The target is a bacterial DUF4258 domain-containing protein.

Target sequence: MLKIAWIHSCVRKSKYYFSKHADQERQNDELIFEEVEEALLSARIIEHYKDTGRGESCLTVGFTNSGKPIHMVCGKRGSWLAVVTVYIPRPPKFKTIYERGKK

Starting antibody Fv, numbered sequentially along each chain: VH: EVQLVQSGAEVKKPGESLKISCKGSGYTFSHSSIAWVRQMPGKGLEWMGMIRISTSLIRYSPSFQGQVTISADKSITTAYLQWSSLKASDTAMYYCARANPNVPYMLDYWGQGTLVTVSS VL: DIVMTQTPLSSPVTLGQPASISCRSSQSVEPPPENIFLSWLQQRPGQPPRLLIYKASNRASGVPDRFSGSGAGTDFTLKISRVEAEDVGVYYCMQTLAGLFTFGGGTKVEIK

In silico complex, binder last:
Amino acid sequence: MLKIAWIHSCVRKSKYYFSKHADQERQNDELIFEEVEEALLSARIIEHYKDTGRGESCLTVGFTNSGKPIHMVCGKRGSWLAVVTVYIPRPPKFKTIYERGKK
Amino acid sequence: EVQLVQSGAEVKKPGESLKISCKGSGYTFSHSSIAWVRQMPGKGLEWMGMIRISTSLIRYSPSFQGQVTISADKSITTAYLQWSSLKASDTAMYYCARANPNVPYMLDYWGQGTLVTVSS
Amino acid sequence: DIVMTQTPLSSPVTLGQPASISCRSSQSVEPPPENIFLSWLQQRPGQPPRLLIYKASNRASGVPDRFSGSGAGTDFTLKISRVEAEDVGVYYCMQTLAGLFTFGGGTKVEIK
Repeated sequence: MLKIAWIHSCVRKSKYYFSKHADQERQNDELIFEEVEEALLSARIIEHYKDTGRGESCLTVGFTNSGKPIHMVCGKRGSWLAVVTVYIPRPPKFKTIYERGKK
Repeated sequence: EVQLVQSGAEVKKPGESLKISCKGSGYTFSHSSIAWVRQMPGKGLEWMGMIRISTSLIRYSPSFQGQVTISADKSITTAYLQWSSLKASDTAMYYCARANPNVPYMLDYWGQGTLVTVSS
Repeated sequence: DIVMTQTPLSSPVTLGQPASISCRSSQSVEPPPENIFLSWLQQRPGQPPRLLIYKASNRASGVPDRFSGSGAGTDFTLKISRVEAEDVGVYYCMQTLAGLFTFGGGTKVEIK
């Protein structure tokens, strides 16, 4: 199971990368690399996802230095942190930044 | 247009302190990192370290850890490289370069260089 | 530290002929497949370095298409399809894995 301490360590050591999908998503939300890095350094895990063939992953929430909340799906790929998805959490999918909305 | 403008050439004696600067313009300074690179006369390039402007996180090359200080002042969009006590072996050209805000560690713009000469 | 080894050290080339520069890293700079932490720089005589190639094969803005990069894992190549007089200078590979930068020793391209 992924640990937030391991995620923070990877970010501080620059042992992480963005998937092509995550790069596109963050650019669509006008988020630069350093803003996502800020959020990763303050991040907490709010959901865990089982390995379905691409490794285990988790949903994290963190904040930019300006206070913007962002969601990041993080996975382990070998010894590397992969940022698989980046987005700004919004209703109705998320009721709060920590909590999914009703289906 | 993105520009990095470095402070002028320096002639110093061993034991003196020095702080050289790299001023960025034409982009949002806090959205990138600044790397410092040394080139000794007739030699190749050596990475000295990098500062992430938005977080103030600094990574030094092991060869330069404890030898120099990297810093920045966001209010005047300027990064610095600093020695407390220069040695003759510090004689070199020093470049700053910015890391692209969208592609990590892509050093896409470089300063013109600052020649530092340290001689007795 | 990741050691970057460039060959050749010097590449004298006839104008209009191709040049090929090799760079080998002491360990892989490509942990997941789509993220290659390898760049190429050009330094013309008396000039600061200039980015040519990033992520092994992507040309930086304003770089002519006669420059191409290739490779994976530990072995990378920069090619100049037709050397022009303005291509004289020293070429460096640079790895950026885990935010720790290492340069190759440089390859001097000159017209013979």

All structures and affinity changes described here are predictions, with no experimental measurements behind them.

## Variant 1: heavy-chain 105, light-chain 98 and 99

The mutations are Y to T at heavy-chain position 105, A to Q at light-chain position 98 and G to N at light-chain position 99. Y105 hydrogen-bonds to target S14, which A98 and G99 only graze. A98 also brushes target K13 and W80.

Predicted affinity is essentially unchanged, so the starting design remains the parent sequence. Light-chain Q98 hydrogen-bonds to the target K13 backbone and rests against S14, K15 and W80, while light-chain N99 bonds to target S14. Heavy-chain T105 makes no steady contact, and heavy-chain S33 loses its bonds to target E34. Gains and losses appear to cancel.

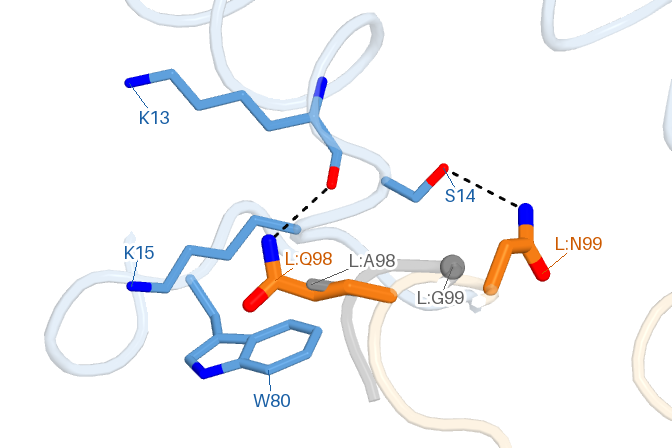
Light-chain A to Q at 98 and G to N at 99, with old side chains gray, new ones orange and target K13, S14, K15 and W80 blue. Only one of the repeated predictions is pictured each time, with dashes for its possible hydrogen bonds; only those that persist from model to model count as bonds in the text.

## Variant 2: heavy-chain 102 and 105, light-chain 32

Heavy-chain N to Q at position 102 and Y to D at position 105 accompany light-chain P to D at position 32. N102 hydrogen-bonds to target R26, Y105 bonds to target S14, and P32 skims target Y17.

The combination leaves predicted affinity about level and is not retained. Heavy-chain Q102 keeps a bond to target R26 and meets I32, and light-chain D32 forms a salt bridge with target R77. These additions may be offset by the hydrogen bonds lost at heavy-chain positions 33 and 105 and from the backbone at 102.

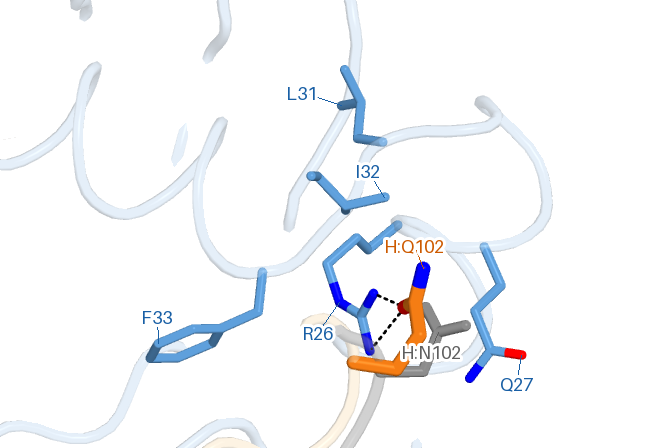
Heavy-chain N to Q at 102, near target R26, Q27 and I32.

## Variant 3: heavy-chain 31

The mutation is H to L at heavy-chain position 31, where histidine lies against target I32.

Predicted affinity decreases, and H31 stays. No reliable pose emerges, so the new contacts are unknown. Leucine might seem a natural partner for isoleucine, but nearby target E34, E35 and E38 may favor a polar ring.

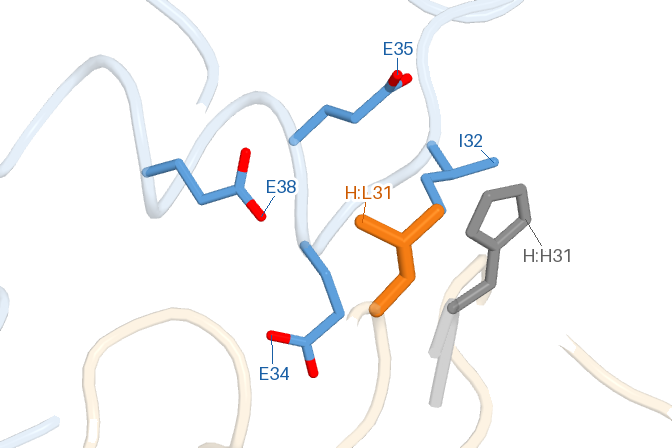
Heavy-chain H to L at 31, with target I32, E34, E35 and E38.

## Variant 4: heavy-chain 33 and 54, light-chain 99

This variant combines heavy-chain S to T at position 33 and S to Y at position 54 with light-chain G to S at position 99. S33 hydrogen-bonds to target E34, S54 bonds to target E38 and N65, and G99 just reaches target S14.

Together the mutations decrease predicted affinity, and all are dropped. The complex cannot be modelled with confidence. Larger residues may disturb the serines' short polar contacts, but no single mutation can be blamed.

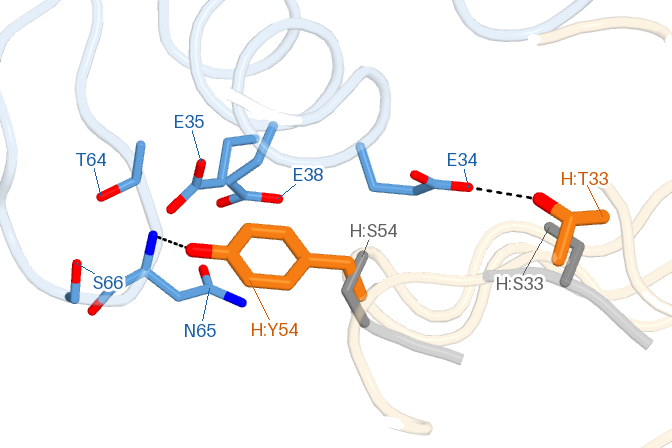
Heavy-chain S to Y at 54 and S to T at 33, with target E34, E38 and N65.

## Variant 5: heavy-chain 32

Heavy-chain S32 has only marginal contact with target E34. The mutation here is S to M at position 32.

Predicted affinity falls, so serine is kept. Without a dependable pose the cause is uncertain, although a long side chain may fit poorly in this part of CDR-H1.

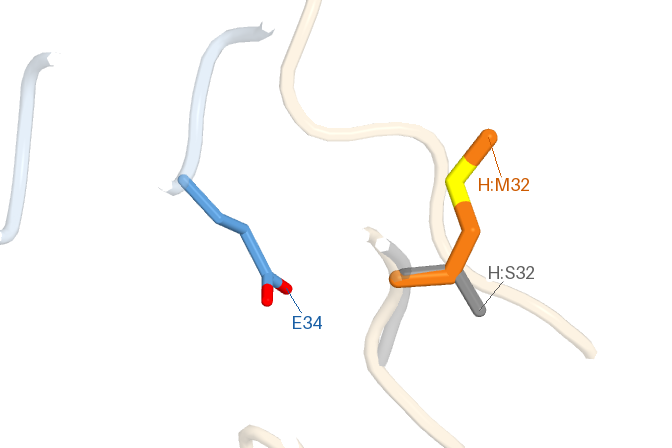
Heavy-chain S to M at 32, overlaid on the parent pose beside target E34.

## Variant 6: light-chain 34

In CDR-L1, E to Y at light-chain position 34 replaces a glutamate that only brushes target K20.

Predicted affinity increases, and this variant becomes the parent sequence. The tyrosine lies against target S19, K20 and D23 and hydrogen-bonds to D23. Its ring probably supplies packing surface while its hydroxyl offers a donor to the carboxylate. Removing a negative charge near target D23 may also help.

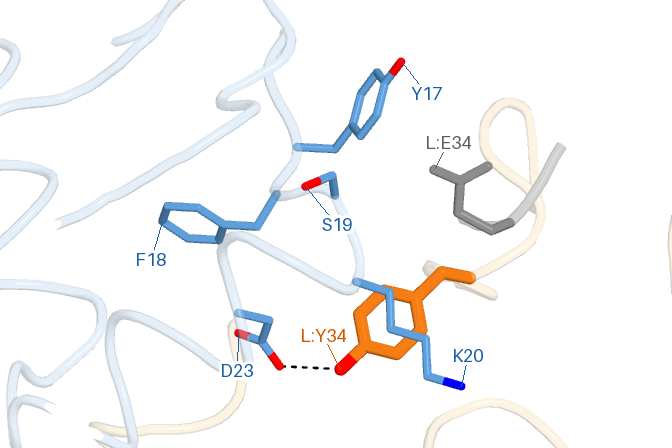
Light-chain E to Y at 34, with target S19, K20 and D23.

## Variant 7: light-chain 34

Next comes Y to R at light-chain position 34, exchanging the ring that covers target S19, K20 and D23 for a flexible, positive side chain.

The result is a large decrease in predicted affinity, and tyrosine remains. Arginine could in principle pair with target D23, but the model finds no convincing arrangement. Lost ring packing and repulsion from target K20 are plausible causes.

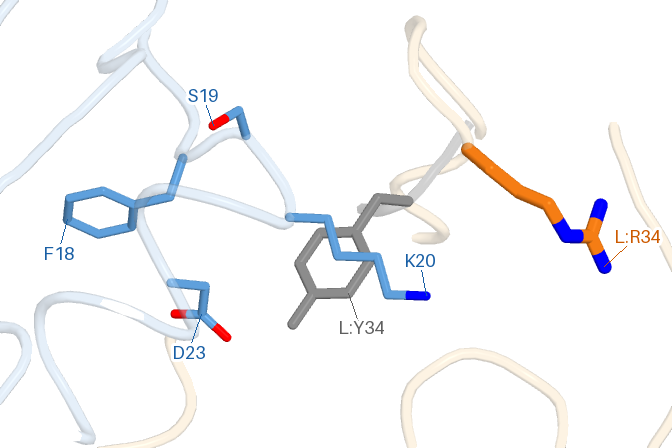
Light-chain Y to R at 34, overlaid on the parent pose with target S19, K20 and D23.

## Variant 8: light-chain 99

The mutation G to R at light-chain position 99 adds a long side chain where glycine scarcely meets target S14.

Predicted affinity decreases, leaving the parent sequence as it is. The arginine contacts target S14 and F33 and forms salt bridges with target E34 and E37, while heavy-chain Y105 loses its bond to S14. The new ion pairs may not repay the cost of stripping water from the charges and crowding an existing contact.

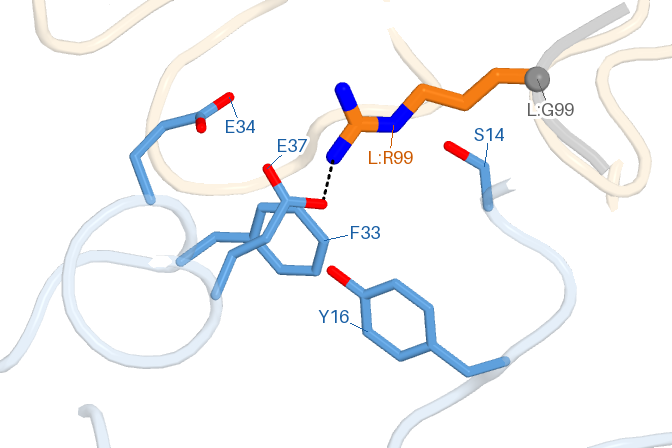
Light-chain G to R at 99, with target S14, F33, E34 and E37.

## Variant 9: light-chain 31

This variant carries P to I at light-chain position 31. The proline rests against target W80.

Predicted affinity increases greatly, and the mutation joins light-chain Y34 in the parent sequence. Isoleucine keeps the contact with target W80 and also reaches Y17. A branched hydrocarbon seems well suited to spanning these two aromatic residues, and releasing proline's backbone constraint may help the loop settle.

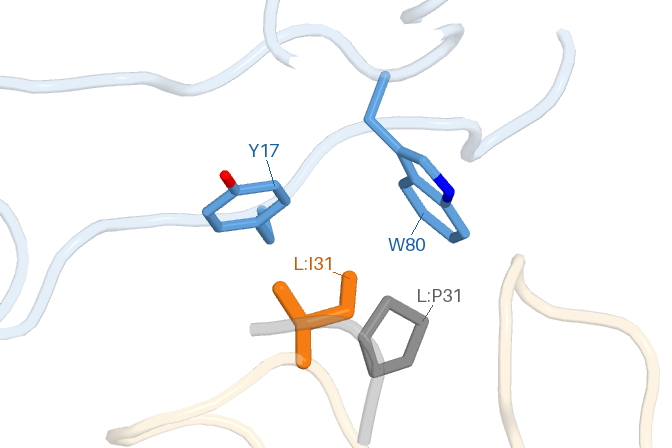
Light-chain P to I at 31, with target Y17 and W80.

## Variant 10: heavy-chain 52

The change is R to H at heavy-chain position 52. The arginine forms a salt bridge with target E37 and a hydrogen bond with target S14.

Little happens to predicted affinity, and arginine is retained. Histidine contacts target E37 through packing and a hydrogen bond. Heavy-chain T55 now bonds to that glutamate too, and heavy-chain R59 bonds to target S14, suggesting that neighbors compensate for the missing salt bridge.

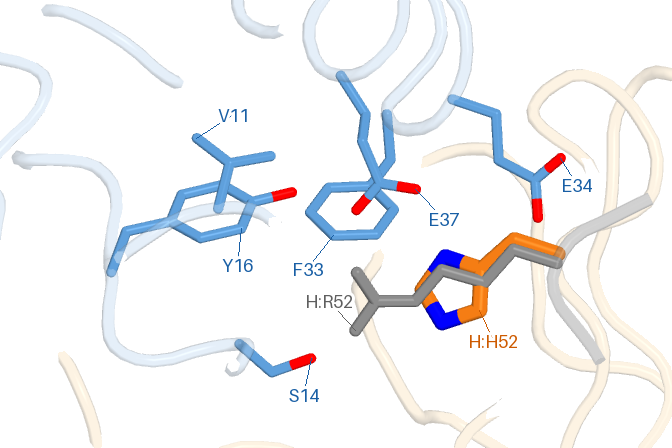
Heavy-chain R to H at 52, with target S14, E34 and E37.

## Variant 11: heavy-chain 32

With S to K at heavy-chain position 32, a positive residue replaces the serine at the fringe of target E34.

Predicted affinity decreases sharply, and the variant is set aside. Lysine still only grazes the glutamate. Heavy-chain S33 loses a hydrogen bond to target E34, and heavy-chain P101 loses both its packing against target I32 and its backbone bond to F33. Since methionine is also unfavorable, a small residue here probably helps keep the adjacent loops in place.

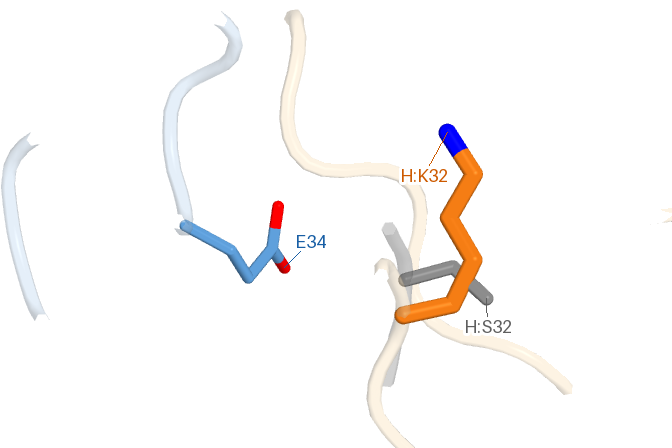
Heavy-chain S to K at 32, beside target E34.

## Variant 12: light-chain 34

The mutation is Y to D at light-chain position 34, where tyrosine contacts target S19 and K20 and hydrogen-bonds to D23.

A steep decrease in predicted affinity follows, so tyrosine stays. Aspartate retains only a glancing contact with target K20. It is probably too short to cover the patch and may be repelled by target D23. Tyrosine thus outperforms charged residues of either sign.

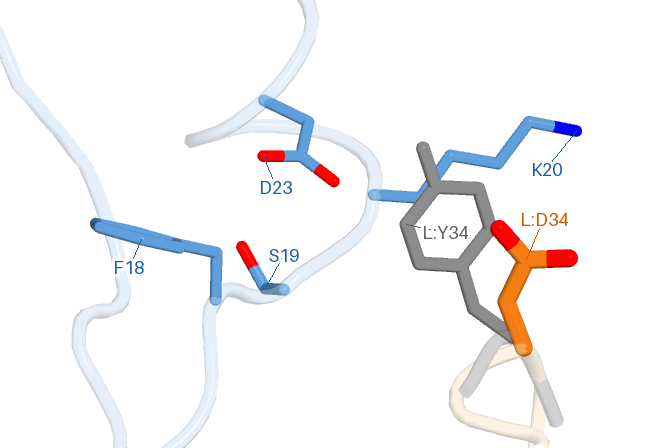
Light-chain Y to D at 34, with target S19, K20 and D23.

## Variant 13: heavy-chain 102 and 103, light-chain 35

Heavy-chain N to S at position 102 and V to G at position 103 are combined with light-chain N to Y at position 35. N102 hydrogen-bonds to target R26, which V103 lightly touches. N35 lies against target Y17 and bonds to the F18 backbone.

Predicted affinity decreases substantially, and none of the mutations is kept. No trustworthy pose is available. Replacing both asparagines may remove well-placed hydrogen bonds, and glycine may loosen CDR-H3, but these effects cannot be separated.

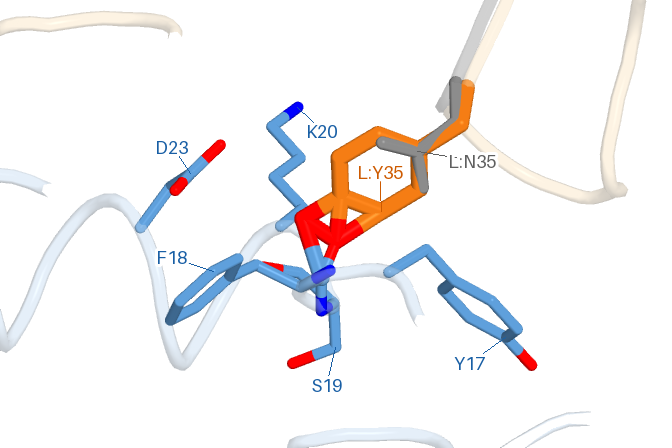
Light-chain N to Y at 35, with target Y17, F18 and S19.

## Variant 14: heavy-chain 57, 99 and 104

The heavy chain receives L to I at position 57, A to T at position 99 and P to K at position 104. L57 contacts target R12 and L41, A99 has no consistent target partner, and P104 sits against target F33.

Predicted affinity increases, and all three mutations enter the parent sequence. Heavy-chain K104 preserves the F33 contact while adding a hydrogen bond to target Y16 and a salt bridge to E37. Heavy-chain I57 keeps only target R12, and T99 grazes target E34. Elsewhere in the heavy chain, R52 gains contacts with target R12, while S33, S54 and T55 each give up an interaction. Lysine plausibly helps by matching a site that is both aromatic and acidic, but the gain belongs to the combination.

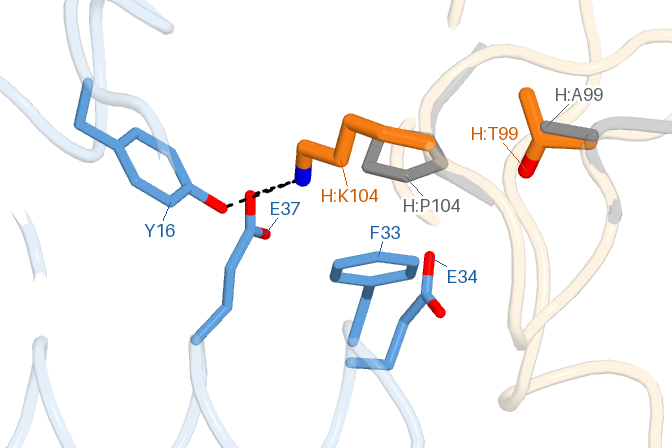
Heavy-chain P to K at 104 and A to T at 99, with target Y16, F33, E34 and E37.

## Variant 15: light-chain 99

The mutation G to L at light-chain position 99 places a hydrophobic side chain where glycine skims target S14.

Predicted affinity decreases markedly, and glycine is kept. Leucine presses against target S14, and heavy-chain S33 regains bonds to target E34. However, heavy-chain R52 loses its bonds to the target V11 and R12 backbones and its packing against R12. As with arginine at this position, added bulk appears to disturb neighboring contacts.

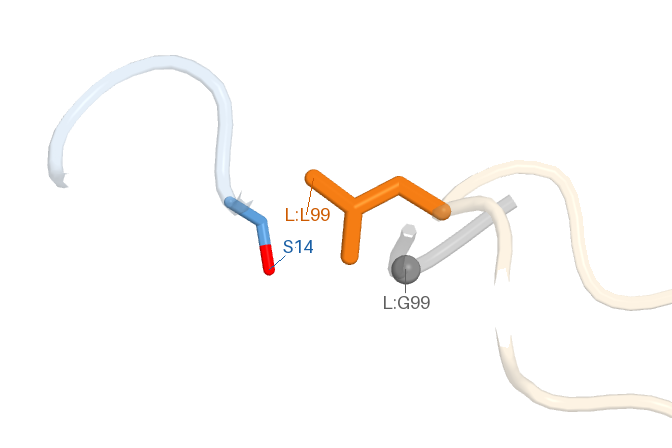
Light-chain G to L at 99, beside target S14.

## What the target favors

The best design is variant 14, whose predicted affinity is far above that of the start and whose interface is modelled with confidence. It carries light-chain I31 and Y34 with heavy-chain I57, T99 and K104.

Final sequence: VH: EVQLVQSGAEVKKPGESLKISCKGSGYTFSHSSIAWVRQMPGKGLEWMGMIRISTSIIRYSPSFQGQVTISADKSITTAYLQWSSLKASDTAMYYCARTNPNVKYMLDYWGQGTLVTVSS VL: DIVMTQTPLSSPVTLGQPASISCRSSQSVEIPPYNIFLSWLQQRPGQPPRLLIYKASNRASGVPDRFSGSGAGTDFTLKISRVEAEDVGVYYCMQTLAGLFTFGGGTKVEIK

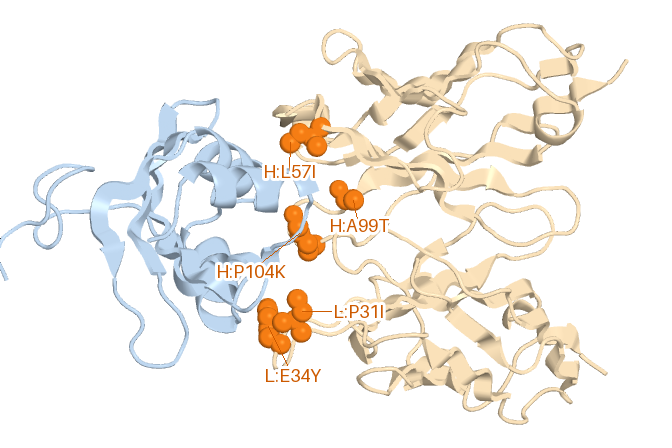
The final complex, with the target pale blue, the binder pale orange and side chains that differ from the start as orange spheres.

In the light chain, the predictions favor a branched hydrophobic residue at position 31 against target Y17 and W80, and tyrosine at position 34 across target S19, K20 and D23. Single mutations support both preferences. Alongside them, light-chain N35 bonds to the target F18 backbone and light-chain L97 contacts target W80.

In the heavy chain, they favor hydrogen-bond donors facing target E37: arginine or histidine at position 52, and lysine at 104, tested only together with I57 and T99. The favored design also keeps heavy-chain H31 and P101 against target I32, and heavy-chain N102 bonded to target R26.

The predictions argue against charge at light-chain 34, leucine at heavy-chain 31, and long or bulky side chains at heavy-chain 32 and light-chain 99. Serine and glycine at those last two positions hardly touch the target, yet larger replacements can cost the contacts their neighbors make.